The site on this hemerythrin-like metal-binding protein from Variovorax posed a mixed chemical problem. Its helices presented valines, a leucine and a tryptophan among glutamines and charged side chains, so a binder had to cover nonpolar surface without stranding the polar groups around it.

Target sequence: MAMLDRSDGMPLGLPFMDRARERFAWRLAQVDEAADAALPGAWRELLAYAAEHFACEDIWMRASGFASRKDHAAQHRVVVEVMREGAVHATEGRLAQVREMACQLRDWYERHVRTMDAPLARHLRTQRSGRRSAGAQPRDDFAARPPLRRAGQHALPR

Starting minibinder, 64 residues: MSKYIFLLFFLNQIIDFRDEKKKGGLTKEDADEFIKKIREEAEKKGFNTDDIIDILEKILFSDD

Folding the sequences together gives this model.
């Protein structure tokens, strides 16, 4: 029951991260809903968004010192390469493979939000709550900051 | 079927595996067992796993 809606299980709580998650999900939905004739275009739009968004996220993760930064960036690179191959499949008319790839990509993105974005959002919310009266987060420019941290050895069971 | 679809599938399993092993980190034995499981699942589906294993190992042993 509580996990079906917006009871208290909201995963992020930072506008720029929530907006990015919603945009990714919306573009995935456009892929899922696309008829065969529209699928290659919908996939290319998703790929273009993902490549830009992940690049911005990588910069923002570095600037914030996010613990899983290197693992995060490695996954981004692999996923973008997979999506580029999906665009090739779409151009060559192998649309069933594009649709299966979309299914796996959705599963990956849900994990990515849970294991990477939610921990980052939690960290930033704690920092934002303590500094909100000081205007600690003035803009939503994801590409603004250099990196700080690395990934992997920390972020154990949550 | 494209090996890239299976790459995503196994990436998802790696993420779940690391979640479960997170408190102690991954040992070489944990990783070897997991790679063996990936091979077995891919063989059930009839896919060559060599390229996939190399990519997945890089992710498994990625450090910060």
């Amino acid at each position: 029951m509580a996990m079906l809606d917006r009871s208290d299980g909201m995963p992020l709580g930072l506008p720029f991260m929530d907006r990015a998650r919603e945009r990714f999900a919306w573009r995935l939905a456009q892929v899922d809903e696309a008829a065969d004739a529209a699928l290659p275009g919908a996939w290319r739009e998703l790929l273009a968004y993902a490549a830009e968004h992940f690049a911005c996220e990588d910069i923002w993760m570095r600037a914030s010192g996010f613990a899983s930064r290197k693992d995060h960036a490695a996954q981004h690179r692999v996923v973008v390469e997979v999506m580029r191959e999906g665009a090739v499949h779409a151009t060559e008319g192998r649309l069933a493979q594009v649709r299966e790839m979309a299914c796996q990509l959705r599963d990956w993105y849900e994990r990515h939000v849970r294991t990477m974005d939610a921990p980052l959002a939690r960290h930033l919310r704690t920092q934002r709550s303590g500094r909100r009266s000081a205007g600690a987060q003035p803009r939503d420019d994801f590409a603004a900051r250099p990196p700080l941290r690395r990934a992997g050895q920390h972020a154990l069971p949550r | 079927m494209s090996k890239y679809i299976f790459l995503l599938f196994f990436l998802n399993q790696i993420i779940d595996f690391r979640d479960e092993k997170k408190k102690g980190g991954l040992t070489k034995e944990d990783a070897d067992e997991f790679i063996k499981k990936i091979r077995e699942e891919a063989e059930k589906k009839g896919f060559n796993t060599d390229d996939i294993i190399d990519i997945l190992e890089k992710i498994l042993f990625s450090d910060d």

All structures and binding outcomes here were computed, not measured. Each variant was made from the baseline, the best design up to that point, and compared with it. Substitutions were always in the binder.

N12->D changed a residue in the binder's first helix that lay against target D107, W108 and R111 and hydrogen-bonded to the backbone of Q104 and W108. My guess from the prediction was that it greatly weakened binding. No reliable pose emerged. Aspartate lacks the amide's hydrogen-bond donor, and its charge may have been unwelcome beside target D107.

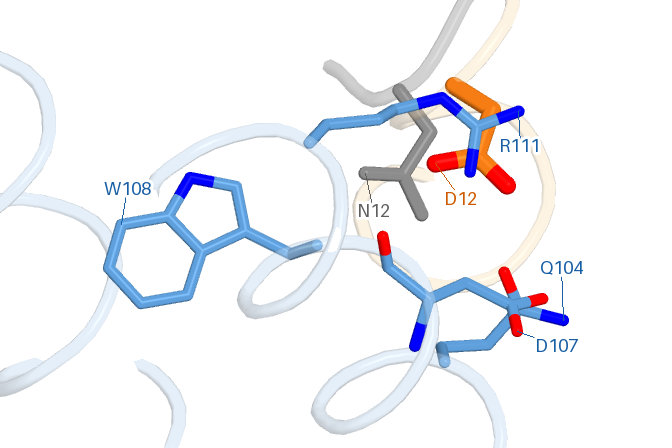
N12->D overlaid on the earlier pose, with the old side chain gray, the new one orange, and target Q104, D107, W108 and R111 blue. In every panel, a dashed line is a polar contact in that particular model; a bond that most other predictions lack is treated as absent in the text.

L11->V shortened a first-helix side chain resting on target Q75 and W108. Once it was made, the binder was predicted to hold far more loosely. Its placement became uncertain, perhaps because valine reaches less far and suits a helix less well.

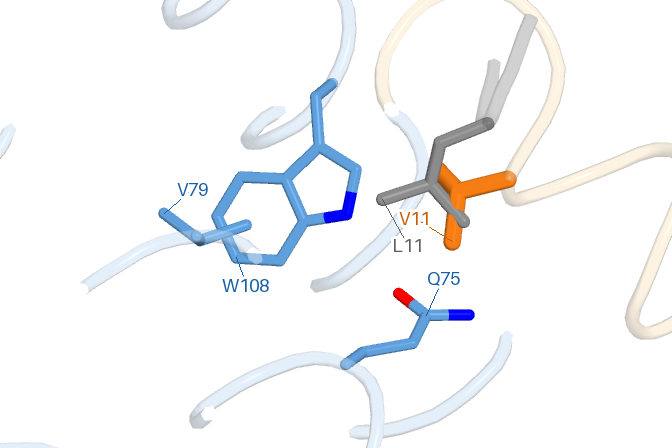
L11->V beside target Q75, V79 and W108.

L11->F put an aromatic ring at the same contact with target Q75 and W108. The variant showed sharply reduced predicted binding and had no dependable pose. Taken with valine, this suggested a space fitted to leucine's size and shape.

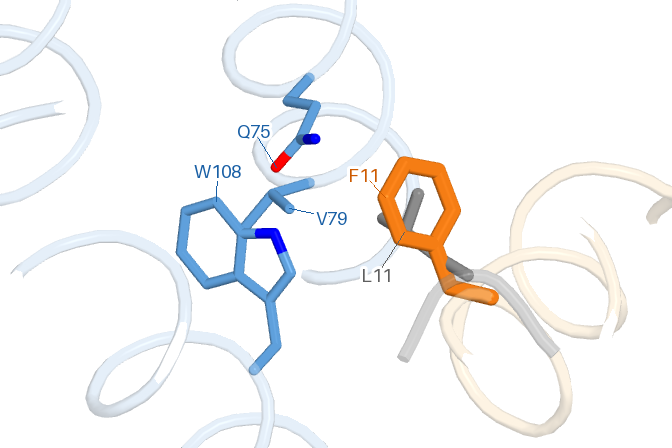
L11->F beside target Q75, V79 and W108.

M1->N, N12->Y and K23->L came together. Binder M1 had grazed target Q97, N12 had lain against D107, W108 and R111, and K23 had no lasting partner. The computed outcome for engagement was a large loss. The complex was too uncertain to read. Tyrosine may have crowded the target helix, although its effect was not isolated.

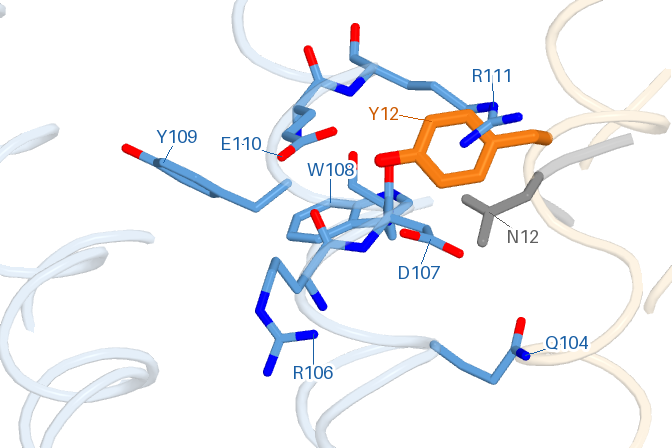
N12->Y overlaid on the earlier pose near target Q104, D107, W108 and R111.

L7->K, D19->N and L56->F were combined. Binder L7 had touched target V78, D19 had formed a salt bridge with R114, and L56, in the third helix, had no regular contact. With these, the binder was expected to bind about as tightly, and the baseline stayed. Binder K7 paired with target E81, while N19 and F56 had no steady partners. Binder Y4 and I55 reached target E81 and A74, respectively, but binder D51 came near the like charge of E81. Gains and losses may have cancelled.

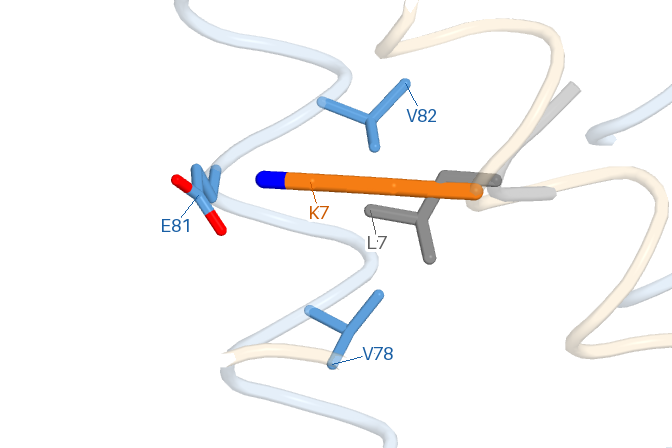
L7->K near target V78, E81 and V82.

I15->E, I59->H and D64->S followed. Binder I15 had nestled among target Q75, R111 and T115, I59 had covered V78, and the terminal D64 had brushed S68. I read the prediction as much weaker binding. No trustworthy pose remained. Making both isoleucines polar probably sacrificed hydrophobic packing, but the substitutions could not be judged separately.

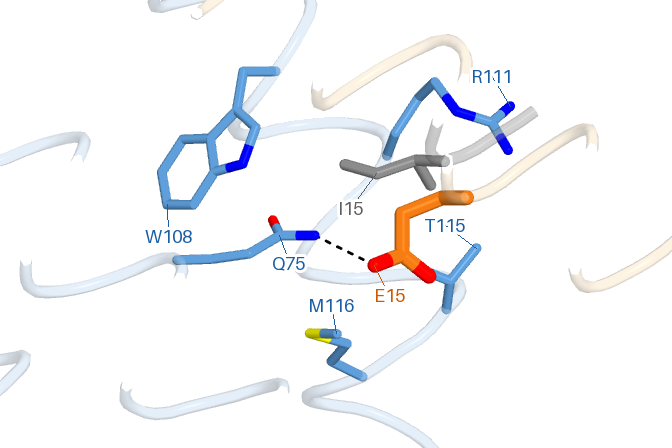
I15->E among target Q75, W108, R111 and T115.

L8->M and F9->E altered neighbours in the first helix. Binder L8 had sat against target V82, Q104 and L105, and F9 against Q104. With both in place, the modelled binder held more loosely. Its contacts could not be assigned. Either methionine's flexibility or the exchange of a ring for a charge could have loosened this patch.

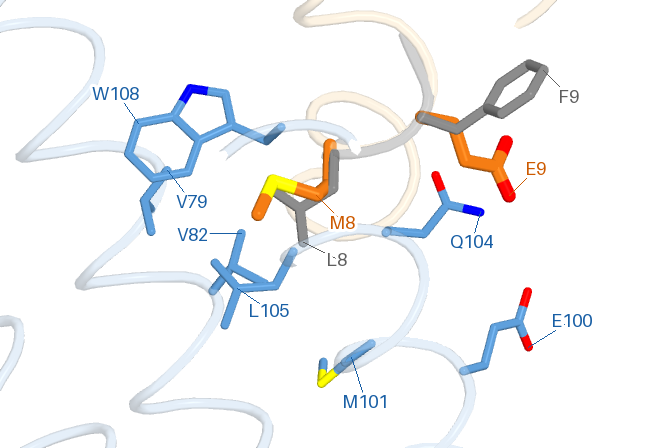
L8->M and F9->E near target V82, E100, Q104 and L105.

L7->A and D16->E changed the leucine on target V78 and the aspartate paired with target R111 and R114. This variant showed reduced binding in the prediction, with no convincing pose. Alanine offered less packing surface and glutamate moved the charge outward, and either might have mattered.

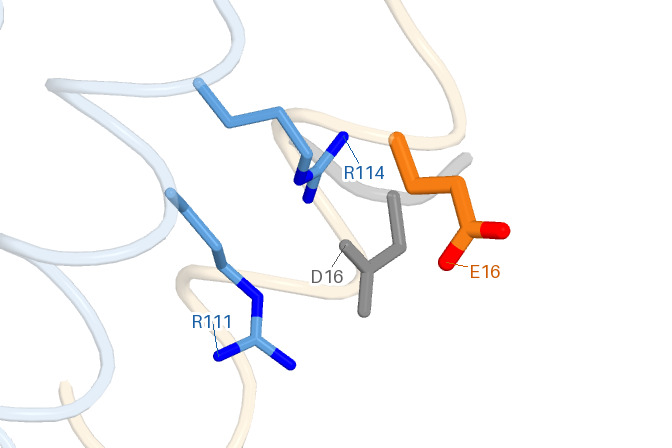
D16->E overlaid on the earlier pose beside target R111 and R114.

S2->H and I15->H replaced a loop serine, whose backbone hydrogen-bonded to target Q97, and the isoleucine against target Q75, R111 and T115. The predicted outcome was a heavy loss of engagement, and the binder could not be placed reliably. Like the earlier glutamate variant, this hinted that position 15 preferred a nonpolar side chain, though neither tested it alone.

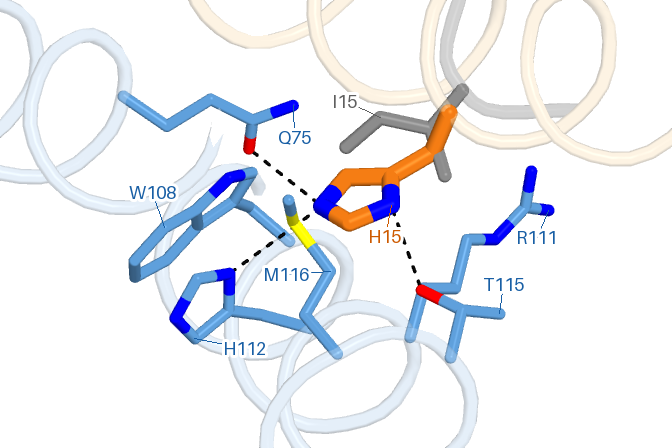
I15->H among target Q75, W108, R111 and T115.

D19->E lengthened the first-helix acid paired with target R114. With it, the binder was expected to bind more tightly, and this became the baseline. Binder E19 kept the salt bridge and also leaned on target T115, so the extra reach probably helped. Meanwhile, binder D16 lost its bridge to target R114, and binder N12 its backbone hydrogen bond to target R111.

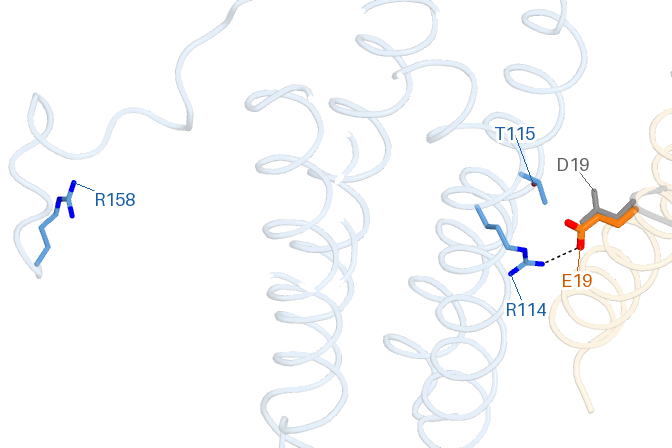
D19->E near target R114, T115 and R158.

L8->F and R18->M changed the leucine against target Q104 and L105 and the arginine paired with target D71. My reading of the model was that binding weakened greatly. No clear pose was found. The ring may have been too bulky, and methionine could not form the salt bridge, so both were plausible causes.

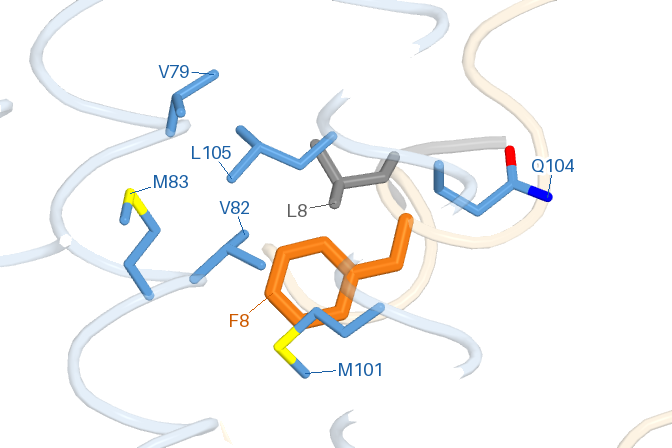
L8->F overlaid on the earlier pose near target V82, M101, Q104 and L105.

S2->D changed the loop serine, which in this baseline touched and hydrogen-bonded to target H89 while its backbone bonded to Q97. Once aspartate was in place, the binder was predicted to hold more tightly, and the substitution was carried forward. Binder D2 still hydrogen-bonded to H89, and binder N12 gained a hydrogen bond to target Q104. A carboxylate may have been a better acceptor for the histidine.

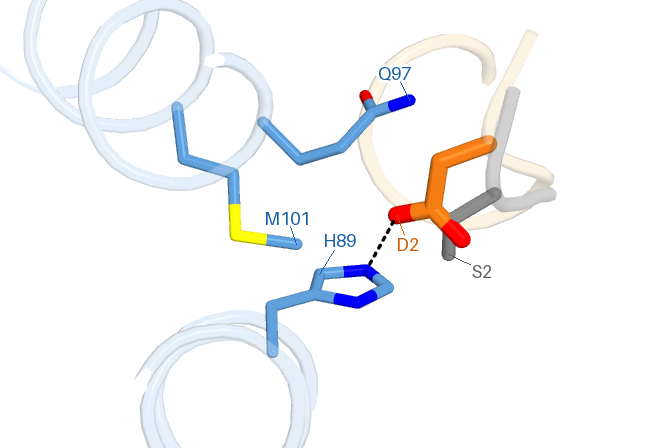
S2->D near target H89, Q97 and M101, with the old binder overlaid on the new pose.

F6->I replaced a first-helix residue with no persistent target contact. The variant showed reduced predicted binding. Isoleucine found no partner either, but binder L8 traded target W108 for V82, and binder N12 lost its bond to target Q104. The effect seemed indirect, possibly through how the helix was seated.

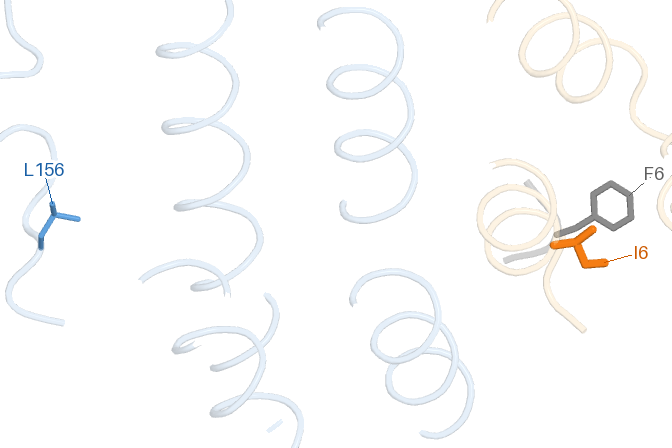
F6->I with target L156.

M1->R, E19->T and K45->Y were made together. Of the old binder residues, only E19 had steadily engaged the target, at R114 and T115. The modelled outcome for engagement was a large loss. Binder T19 merely skimmed T115, R1 and Y45 had no lasting contacts, and N12 lost its bond to target Q104. The missing salt bridge was a likely contributor, although the earlier asparagine variant had lost it without a net penalty while gaining other contacts.

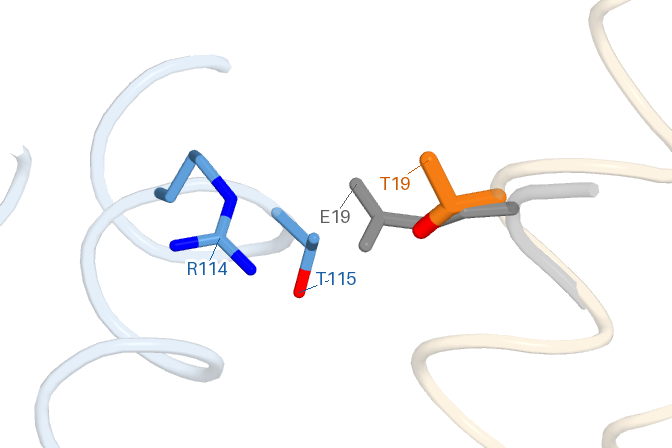
E19->T beside target R114 and T115.

R18->K and K45->L changed the arginine paired with target D71 and a second-helix lysine with no regular target contact. With both, the binder was expected to bind more tightly, and both entered the baseline. Binder K18 retained the salt bridge, and L45 gained no partner. The contacts did not explain the improvement or show which substitution produced it.

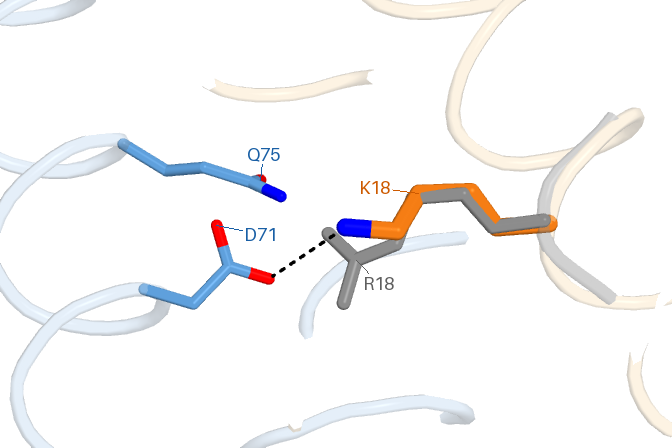
R18->K beside target D71 and Q75.

D16->E, this time alone, lengthened the acid paired with target R111. I took the prediction to mean much weaker binding. Yet binder E16 lay against R111 and bridged to both R111 and R114, so the contacts did not account for the loss. Competition with binder E19 or the cost of ordering a longer side chain remained conjecture.

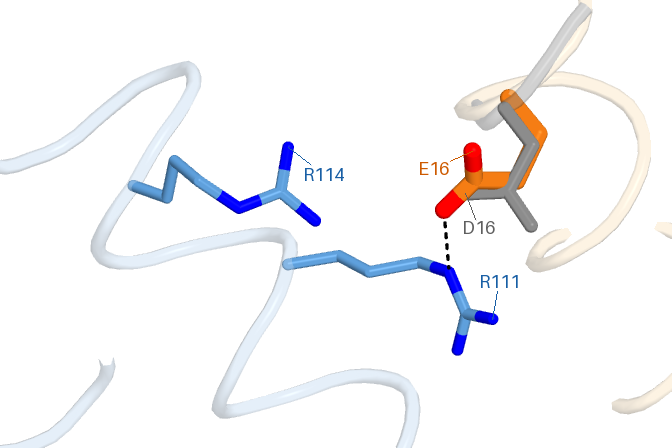
D16->E beside target R111 and R114.

I5->F and N12->Y enlarged the isoleucine on target Q97, E100 and M101 and the asparagine close to the backbone of target Q104 and W108. Once both were introduced, the modelled binder held far more loosely, with no credible pose. A second loss involving tyrosine fitted the idea of limited room at position 12, though F5 could also have contributed.

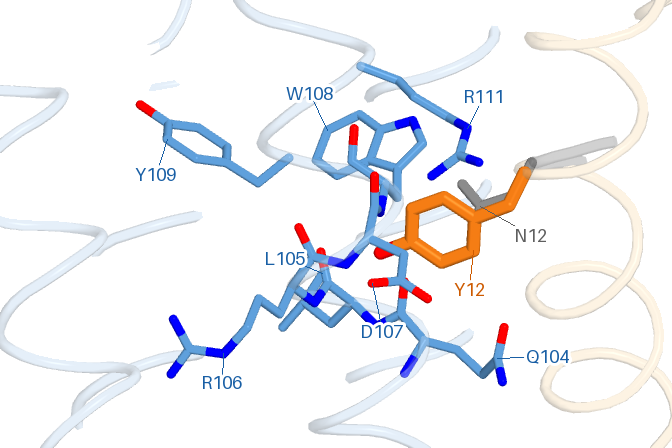
N12->Y overlaid on the earlier pose near target Q104, D107, W108 and R111.

K18->H replaced the lysine paired with target D71. The variant showed greatly reduced computed binding. Binder H18 made no sustained contact. Shorter and mostly uncharged at neutral pH, histidine probably could not supply the salt bridge that both arginine and lysine had made.

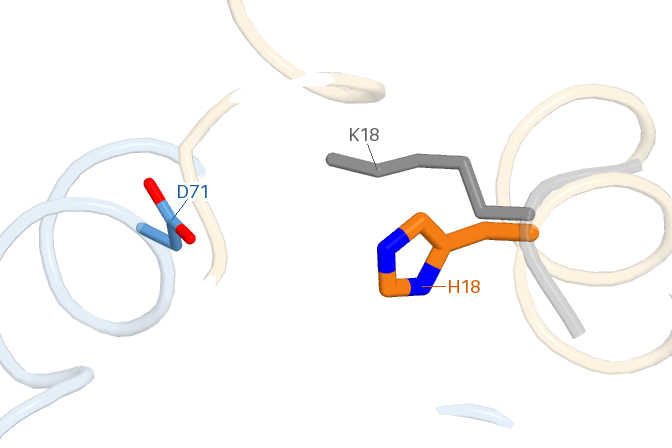
K18->H with target D71.

I5->T, F9->I and K58->L were combined. Binder I5 had touched target Q97, E100 and M101, F9 had rested on Q104, and K58, in the third helix, had no steady partner. The predicted outcome for engagement was an improvement, and all three were kept. Binder T5 met target M101 and Q104, I9 stayed on Q104, and L58 just reached A74. Binder I52 gained target V78 and E81, and I55 gained A74, while binder Y4, L7 and L8 lost target E81, V78 and W108, respectively. The binder may have settled toward its third helix, but no single substitution could be credited.

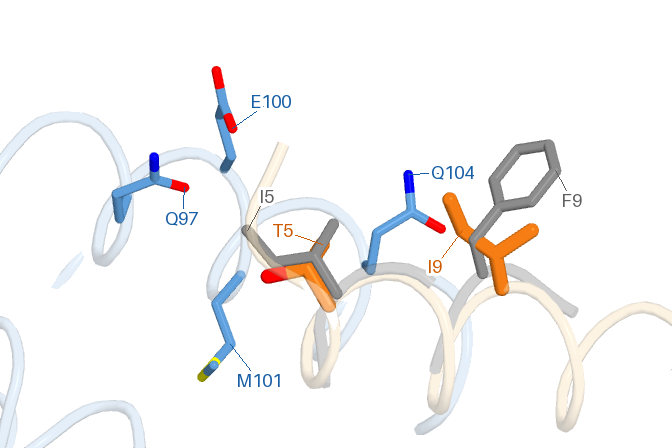
I5->T and F9->I near target Q97, E100, M101 and Q104.

The best design overall therefore carried S2->D, I5->T, F9->I, R18->K, D19->E, K45->L and K58->L. It was predicted to bind far better than the start, with a confidently modelled interface.

Final sequence: MDKYTFLLIFLNQIIDFKEEKKKGGLTKEDADEFIKKIREEAEKLGFNTDDIIDILELILFSDD

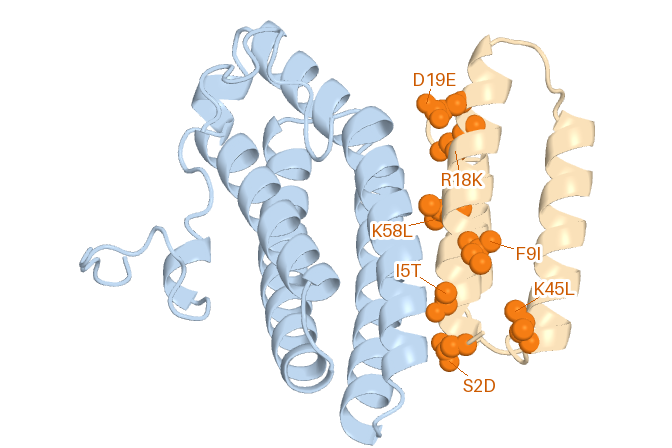
The final complex, with the target pale blue, the binder pale orange, and side chains that differ from the start as orange spheres.

The predictions favored a binder whose first helix carried most of the interface. At its centre they preferred leucine at 8 against target V82, Q104 and L105, leucine at 11 against Q75 and W108, a compact neutral asparagine at 12 against D107, W108 and R111, and nonpolar isoleucine at 15 against Q75 and R111. The evidence was most direct at 11 and 12, which were substituted alone. Binder Y4, T5, L7 and I9 extended this face, while I52, I55, L56 and I59 in the third helix covered the target around A74 and V78.

Around that centre, the models favored charged side chains of particular lengths: aspartate at 2 for target H89, aspartate at 16 for R111, a long cation such as lysine at 18 for D71, and glutamate at 19 for R114. They disfavored valine or phenylalanine at 11, aspartate at 12, glutamate at 16, histidine at 18, and isoleucine at 6 despite its lack of steady target contact. Less certainly, since these came only in combinations, they also argued against bulky rings at 8 or 12 and polar side chains at 15.